Q: How can a small protein grip a mostly helical surface where greasy side chains lie among polar and charged ones? The target is a lysozyme inhibitor LprI N-terminal domain-containing protein from an unclassified Lysobacter.

Target sequence: MLLPILLAAATCGLPPDSNLDSVIAFGNSTSYPLGMKTCKQLFPEHSDAYDAALKEWKAANVDKVKAGRGIIAEEGRRTGVDTIGMIRDNQIWLDERLRAAPKEQQTNSCNQLLKEIRGDGDGDPASGSNG

Starting binder: MDKLEAVKEIIEELIALVSGNPDRERELRDMLSGKSPLSEILLAYYLYNLSKRGIFIGDESKVKKLFEKLKEYARKKQ

The two are predicted to dock like this:
Amino acid sequence: MLLPILLAAATCGLPPDSNLDSVIAFGNSTSYPLGMKTCKQLFPEHSDAYDAALKEWKAANVDKVKAGRGIIAEEGRRTGVDTIGMIRDNQIWLDERLRAAPKEQQTNSCNQLLKEIRGDGDGDPASGSNG
Amino acid sequence: MDKLEAVKEIIEELIALVSGNPDRERELRDMLSGKSPLSEILLAYYLYNLSKRGIFIGDESKVKKLFEKLKEYARKKQ
């Protein structure tokens, strides 16, 4: 029987890779709608594509988002800080920078966000699309 | 080097990267000083999110390096 040298993936601390993926999915469940709202305001001609991509991403990530919400909520209880609010406020700050950016940068950023949400690379795991 | 010291170094570099966001700077300084508890989970998401949006701030490669550094230290110290 191989002793599980891989136990680091099953223990607490910074969460194992599967828990980190869930934290990222929850963070993105807050960040992606805010980012897409900004991109729809900047590029309304792409609104249908943005809405469709977000809908598909949400459907594919329900379990990871639920798990990540639990992890972040427990972190908020442990630390006494509004961890969910901090994630949202950070994305609002990033969206303010996007609105102030040159048009070429806005175009590239919204195209990259759409590709990330779609998972354009493999389409299965939440991570790993080619940038 | 222990994990706490390594994470504090990452926080110091992250403070420079979020210059212009007073709320983020204050939150990070509070973690660094011990006024607020350290949250590796929040740091990991911040670095991840900035690495995906870093093209706005021009330091994308540095942010990606900090994210990989945080993951590396977390795995070594667990």

A: It must cover the nonpolar patches while giving buried polar groups partners. This 78-residue minibinder does so mainly with its third helix. All structures and binding changes here are computed, with no confirmation by measurement.

Q: The starting design is our first reference. How does binding shift, if at all, with binder swaps N21S, A44V and N49F?

A: It is predicted to shift downward. On helix 3, Val44 reaches target Leu20, and Phe49 trades a hydrogen bond to target Gln91 for packing on Asn90 and Leu94. Loop residue 21 leaves target Trp93, and binder Tyr45 loses hydrogen bonds. The added packing may not repay those losses.

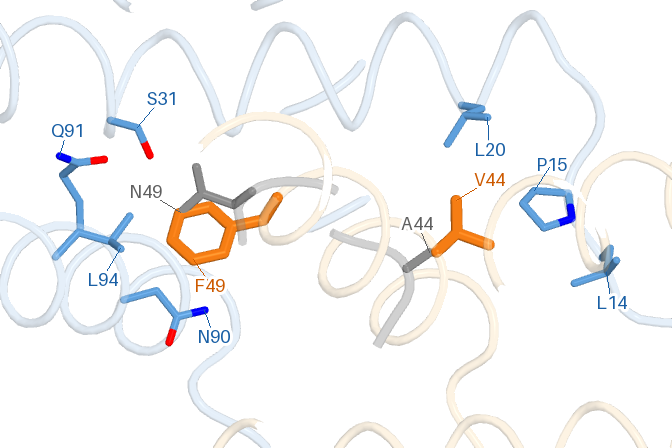
N49F and A44V near target Leu20, Asn90, Gln91 and Leu94, with old side chains gray, new ones orange and target residues blue. In every panel, a dashed line is a polar contact in that particular model; the text counts only contacts that most of the models share.

Q: Were the binder to carry I41A, L42Y and Y45K, all on helix 3, how would it fare?

A: Likely worse than the reference. The binder shifts, and Ala41 gives up isoleucine's packing on target Pro15, Val23 and Glu75. Tyr42 misses target Thr83. Lys45 still bonds to target Asn28 and Ser31, but loses Ile24 and the bond to Gly27's backbone.

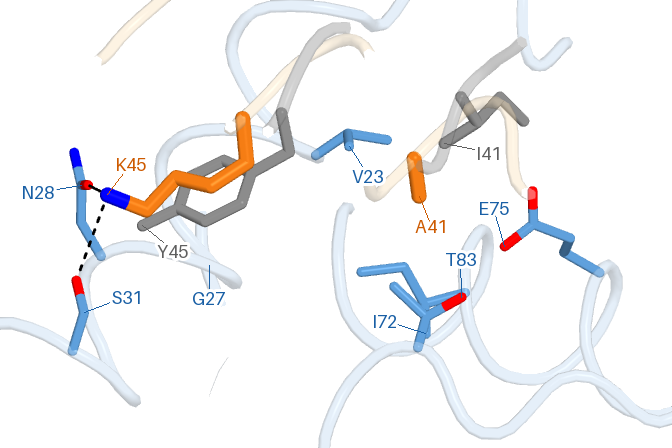
Y45K and I41A near target Val23, Gly27, Asn28, Ser31 and Glu75.

Q: Explain briefly how P37Y, A44S and R75N change binding.

A: They are predicted to erode it severely, leaving no reliable pose. In the reference, the binder's loop Pro37 rests on target Thr79, and Arg75, on helix 4, pairs with target Asp17. Losing proline's rigidity or arginine's charge could be responsible.

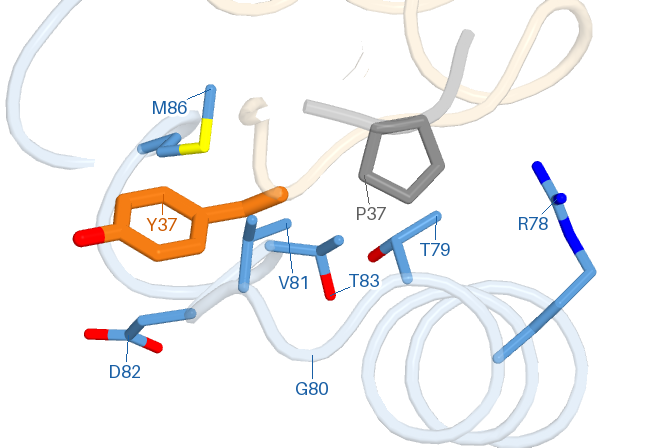
P37Y laid onto the earlier design's pose, near target Arg78, Thr79 and Val81.

Q: I need a binder at least as good as the reference. Does R24Q, E40F and I55L clear that bar?

A: No, it is predicted to fall far short, and its placement is uncertain. Binder Arg24, on helix 2, had touched target Asn90, and Ile55 had touched Ser109. Glu40 had bonded to target Leu14's backbone, which a phenylalanine side chain cannot do.

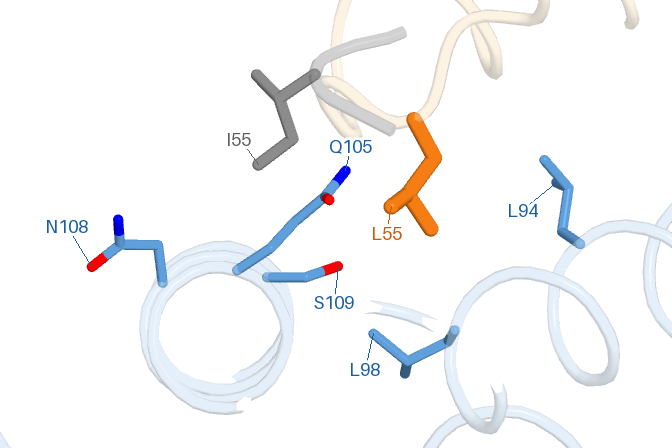
I55L near target Leu98, Gln105 and Ser109.

Q: Do A16K and L42Y give better affinity?

A: No, predicted affinity is about equal, so the reference stays. Binder position 16, on helix 1, has no lasting contact either way. Tyr42 keeps target Met86 but drops Thr83 and Ile87, so the ring seems tolerated without adding grip.

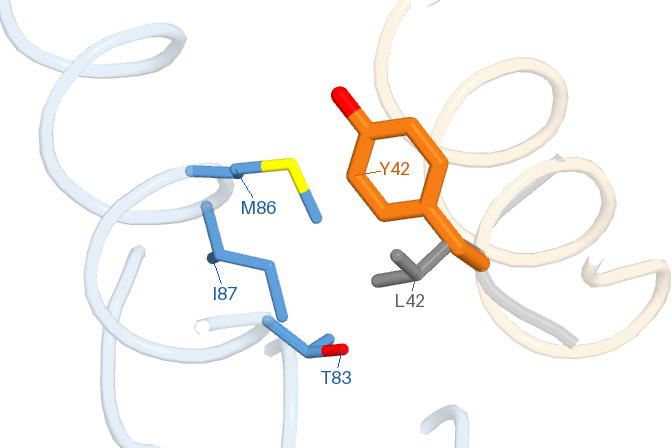
L42Y near target Thr83, Met86 and Ile87.

Q: How does binding shift with D2S, I41A and I57V?

A: Downward, in the prediction. Binder residue 2 is off the interface, and 57 only grazes it. As the pose moves, Ala41 keeps target Val23 and gains a backbone bond to Glu75, but loses Pro15. The smaller side chain may leave this spot underfilled.

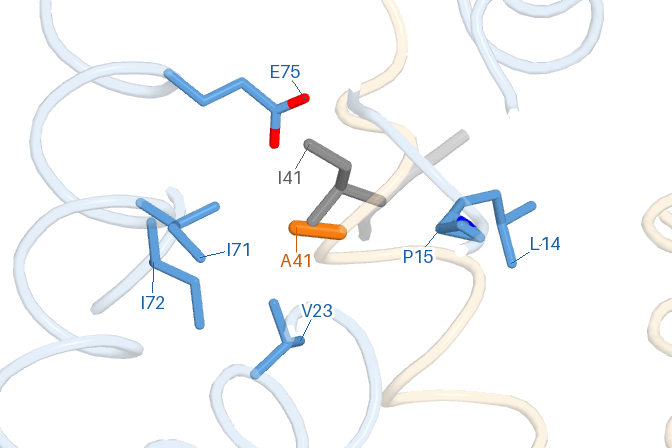
I41A near target Pro15, Val23 and Glu75.

Q: How would just I41A and L42Y fare?

A: Likely worse than the reference. Ala41 again loses target Pro15, and Tyr42 covers Thr83 and Met86 but not Ile87. Since L42Y was neutral alongside A16K, the alanine looks like the cost in this setting.

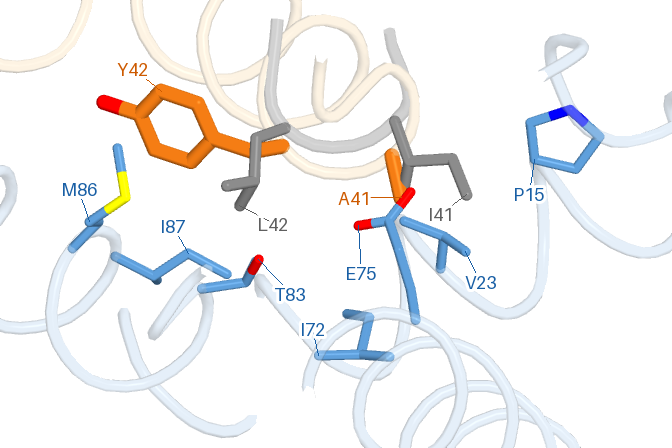
I41A and L42Y near target Pro15, Val23, Met86 and Ile87.

Q: What do Y46S, K52E and R75K do to binding?

A: They are expected to erode it sharply, and no dependable pose emerges. On helix 3, Tyr46 had packed against target Asn90, and Lys52 against Glu116. Serine removes the ring, and glutamate would put like charges together, though neither swap is isolated.

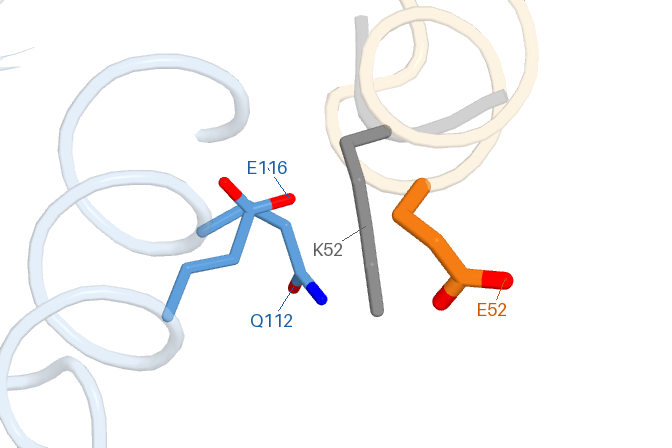
K52E near target Gln112 and Glu116.

Q: Does M31V, L42Y and A74L at least match the reference?

A: Yes, it is predicted to surpass it, and becomes the new reference. The binder resettles, with Tyr42 covering target Thr83, Met86 and Ile87, and Ile41 reaching target Ile71 and Ile72. Neither Val31, on helix 2, nor Leu74, on helix 4, holds a steady contact, so any contribution from them may be indirect.

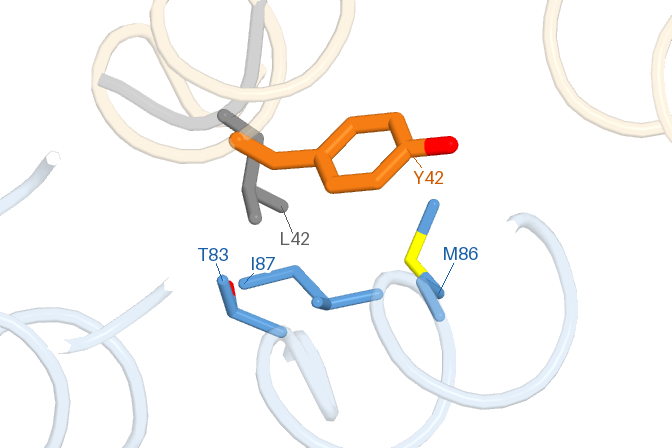
L42Y beside target Thr83, Met86 and Ile87.

Q: Do L4E, V7L and Y45K improve affinity over this reference?

A: No, predicted affinity is far poorer, with no trustworthy pose. Binder Tyr45 had packed on target Ile24, Gly27, Asn28 and Ile87 while bonding to Gly27, Asn28 and Ser31. Lysine lacks that broad ring. The helix 1 swaps lie off the interface but might disturb the fold.

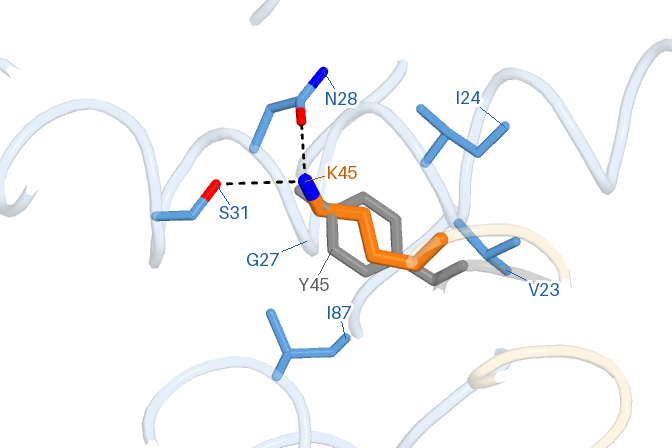
Y45K near target Ile24, Gly27, Asn28, Ser31 and Ile87.

Q: Which way does binding shift with V18I and I41A?

A: It is predicted to shift upward, making this variant the reference. Ala41 keeps target Val23 and the backbone bond to Glu75, while shedding Ile71 and Ile72. The pose moves, and binder Ser39 gains a bond to target Thr83. Loop residue 18 has no steady contact before or after. Alanine accompanied losses earlier, so its effect may depend on the surrounding swaps.

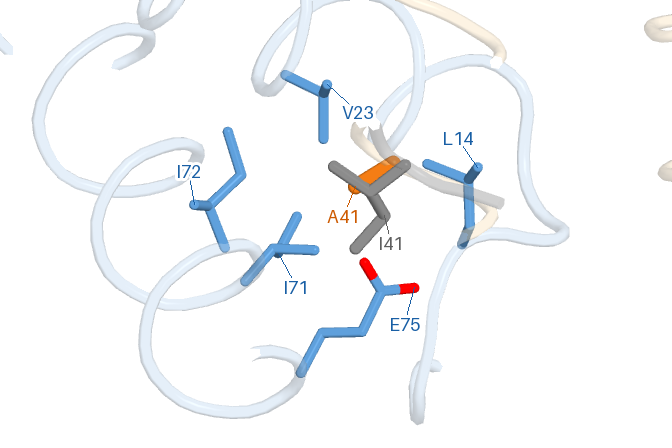
I41A near target Val23, Ile71, Ile72 and Glu75.

Q: How would the binder fare with D2S, V7L and Y45K?

A: Likely far worse than the reference. The helix 1 swaps make no lasting contact. Lys45 loses target Ile24 and the Gly27 backbone bond, and the shifted binder breaks the salt bridge from its Arg53 to target Glu116.

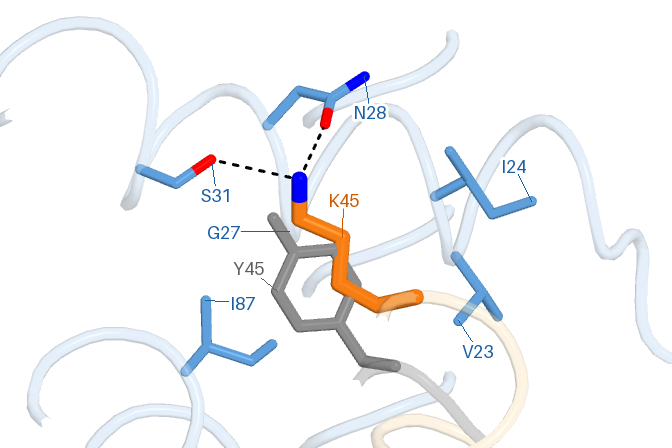
Y45K near target Ile24, Gly27, Asn28 and Ser31.

Q: And how do S36I and Y45K change binding?

A: They erode predicted binding heavily. Binder loop residue 36 stays off the target. Lys45 again bonds to target Asn28 and Ser31 but loses Ile24 and the Gly27 bond. Every Lys45 variant has fallen behind, suggesting that this spot needs tyrosine's shape as well as its polarity.

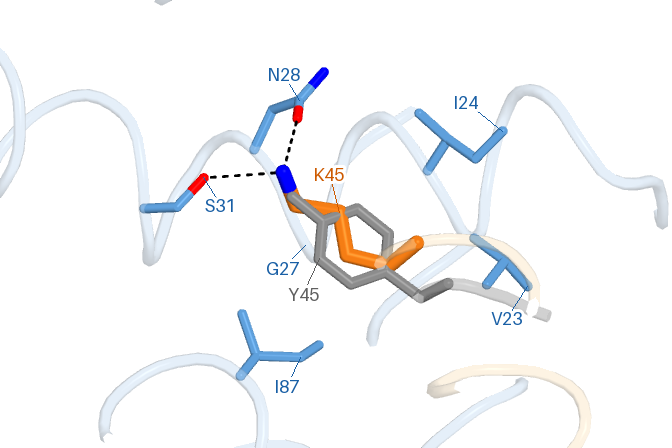
Y45K beside target Ile24, Gly27, Ser31 and Ile87.

Q: Does R24H, S51L and F56Y hold level with the reference?

A: No, it is expected to fall well short. Binder His24 adds a bond to target Asn90, and Leu51 makes no steady contact. Tyr56, late in helix 3, keeps target Arg97 but loses Leu94 and Leu98, perhaps because a hydroxyl suits that greasy patch poorly.

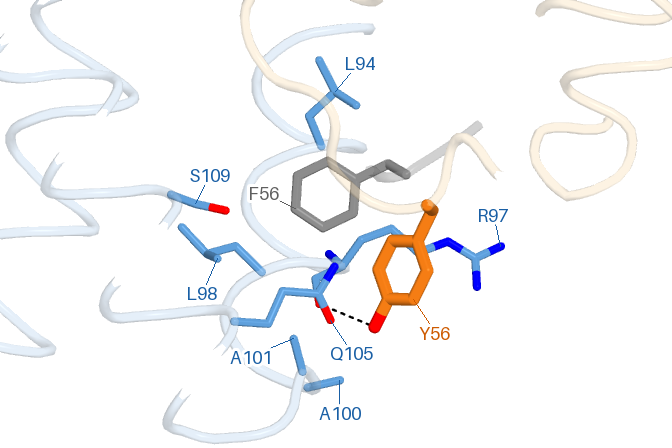
F56Y near target Leu94, Arg97 and Leu98.

Q: Do N21D, Y42L and L66I give better affinity?

A: No, computed affinity is much poorer. Binder Asp21 loses asparagine's bond to target Asn90, and residue 66 remains off the interface. In the shifted pose, Leu42 touches only target Thr83. Leucine also reached Met86 and Ile87 in the starting design, so its fit seems to depend on context.

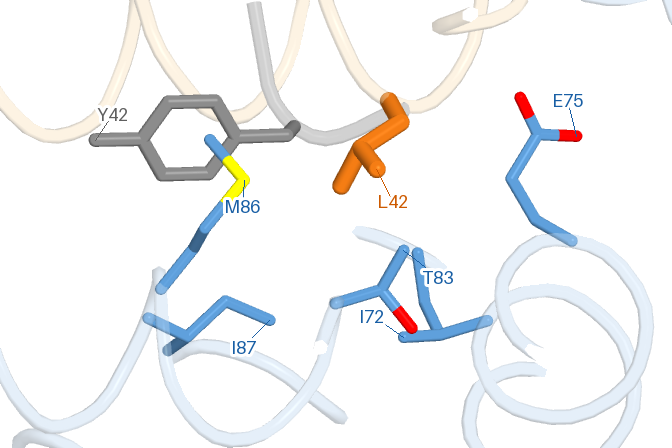
Y42L near target Thr83, Met86 and Ile87.

Q: How does binding shift with Y42N, Y48Q and K71D?

A: Steeply downward, by prediction, with no convincing pose. Binder Tyr42 had covered target Met86 and Ile87, Tyr48 had covered Ile24, and Lys71 had lain on Leu20. Smaller polar side chains would probably shield these nonpolar surfaces poorly.

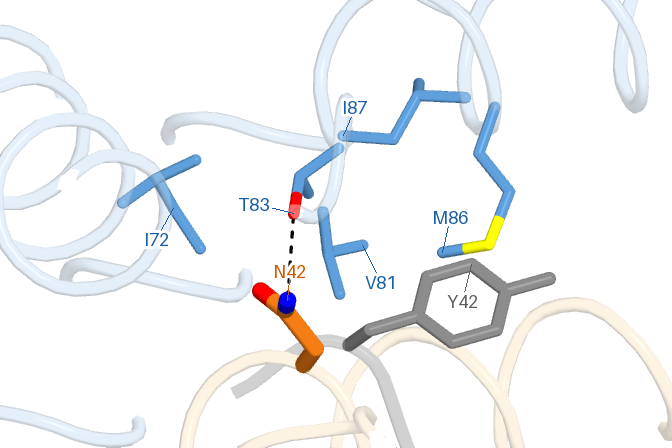
Y42N near target Thr83, Met86 and Ile87.

Q: Which design comes out best overall?

A: The one carrying V18I, M31V, I41A, L42Y and A74L. It is predicted to bind better than the start, with a confidently modelled interface.

Final binder: MDKLEAVKEIIEELIALISGNPDRERELRDVLSGKSPLSEAYLAYYLYNLSKRGIFIGDESKVKKLFEKLKEYLRKKQ

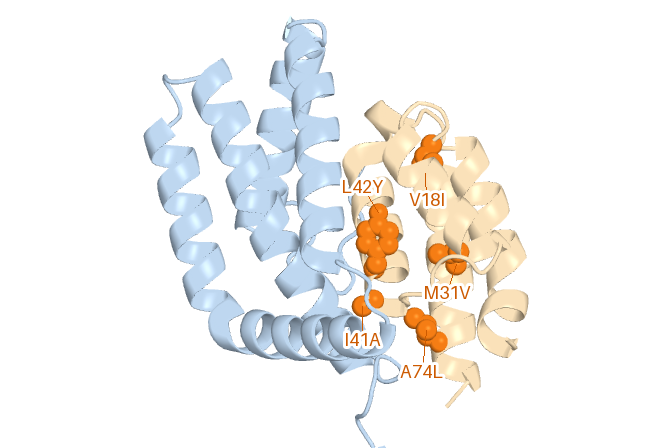
The final complex, with the target pale blue, the binder pale orange and side chains that differ from the start as orange spheres.

Q: What does this target want from a binder?

A: The predictions favor a third helix rich in aromatic side chains. Binder Tyr45 has the strongest support, packing between target Ile24 and Ile87 and bonding to Gly27, Asn28 and Ser31. They also favor a large ring at 42 over target Met86 and Ile87, tyrosines at 46 and 48, and phenylalanine at 56 against target Leu94 and Leu98. Alanine at 41 is favored only alongside the other retained swaps.

Around that core, the preferred design keeps binder Asn21 bonded to target Asn90, Lys52 and Arg53 by target Glu116, and Arg75 by target Asp17. The predictions discourage lysine at 45, small polar replacements for the rings, and an acid facing target Glu116. Because the swaps came in groups, each single-position preference remains an inference.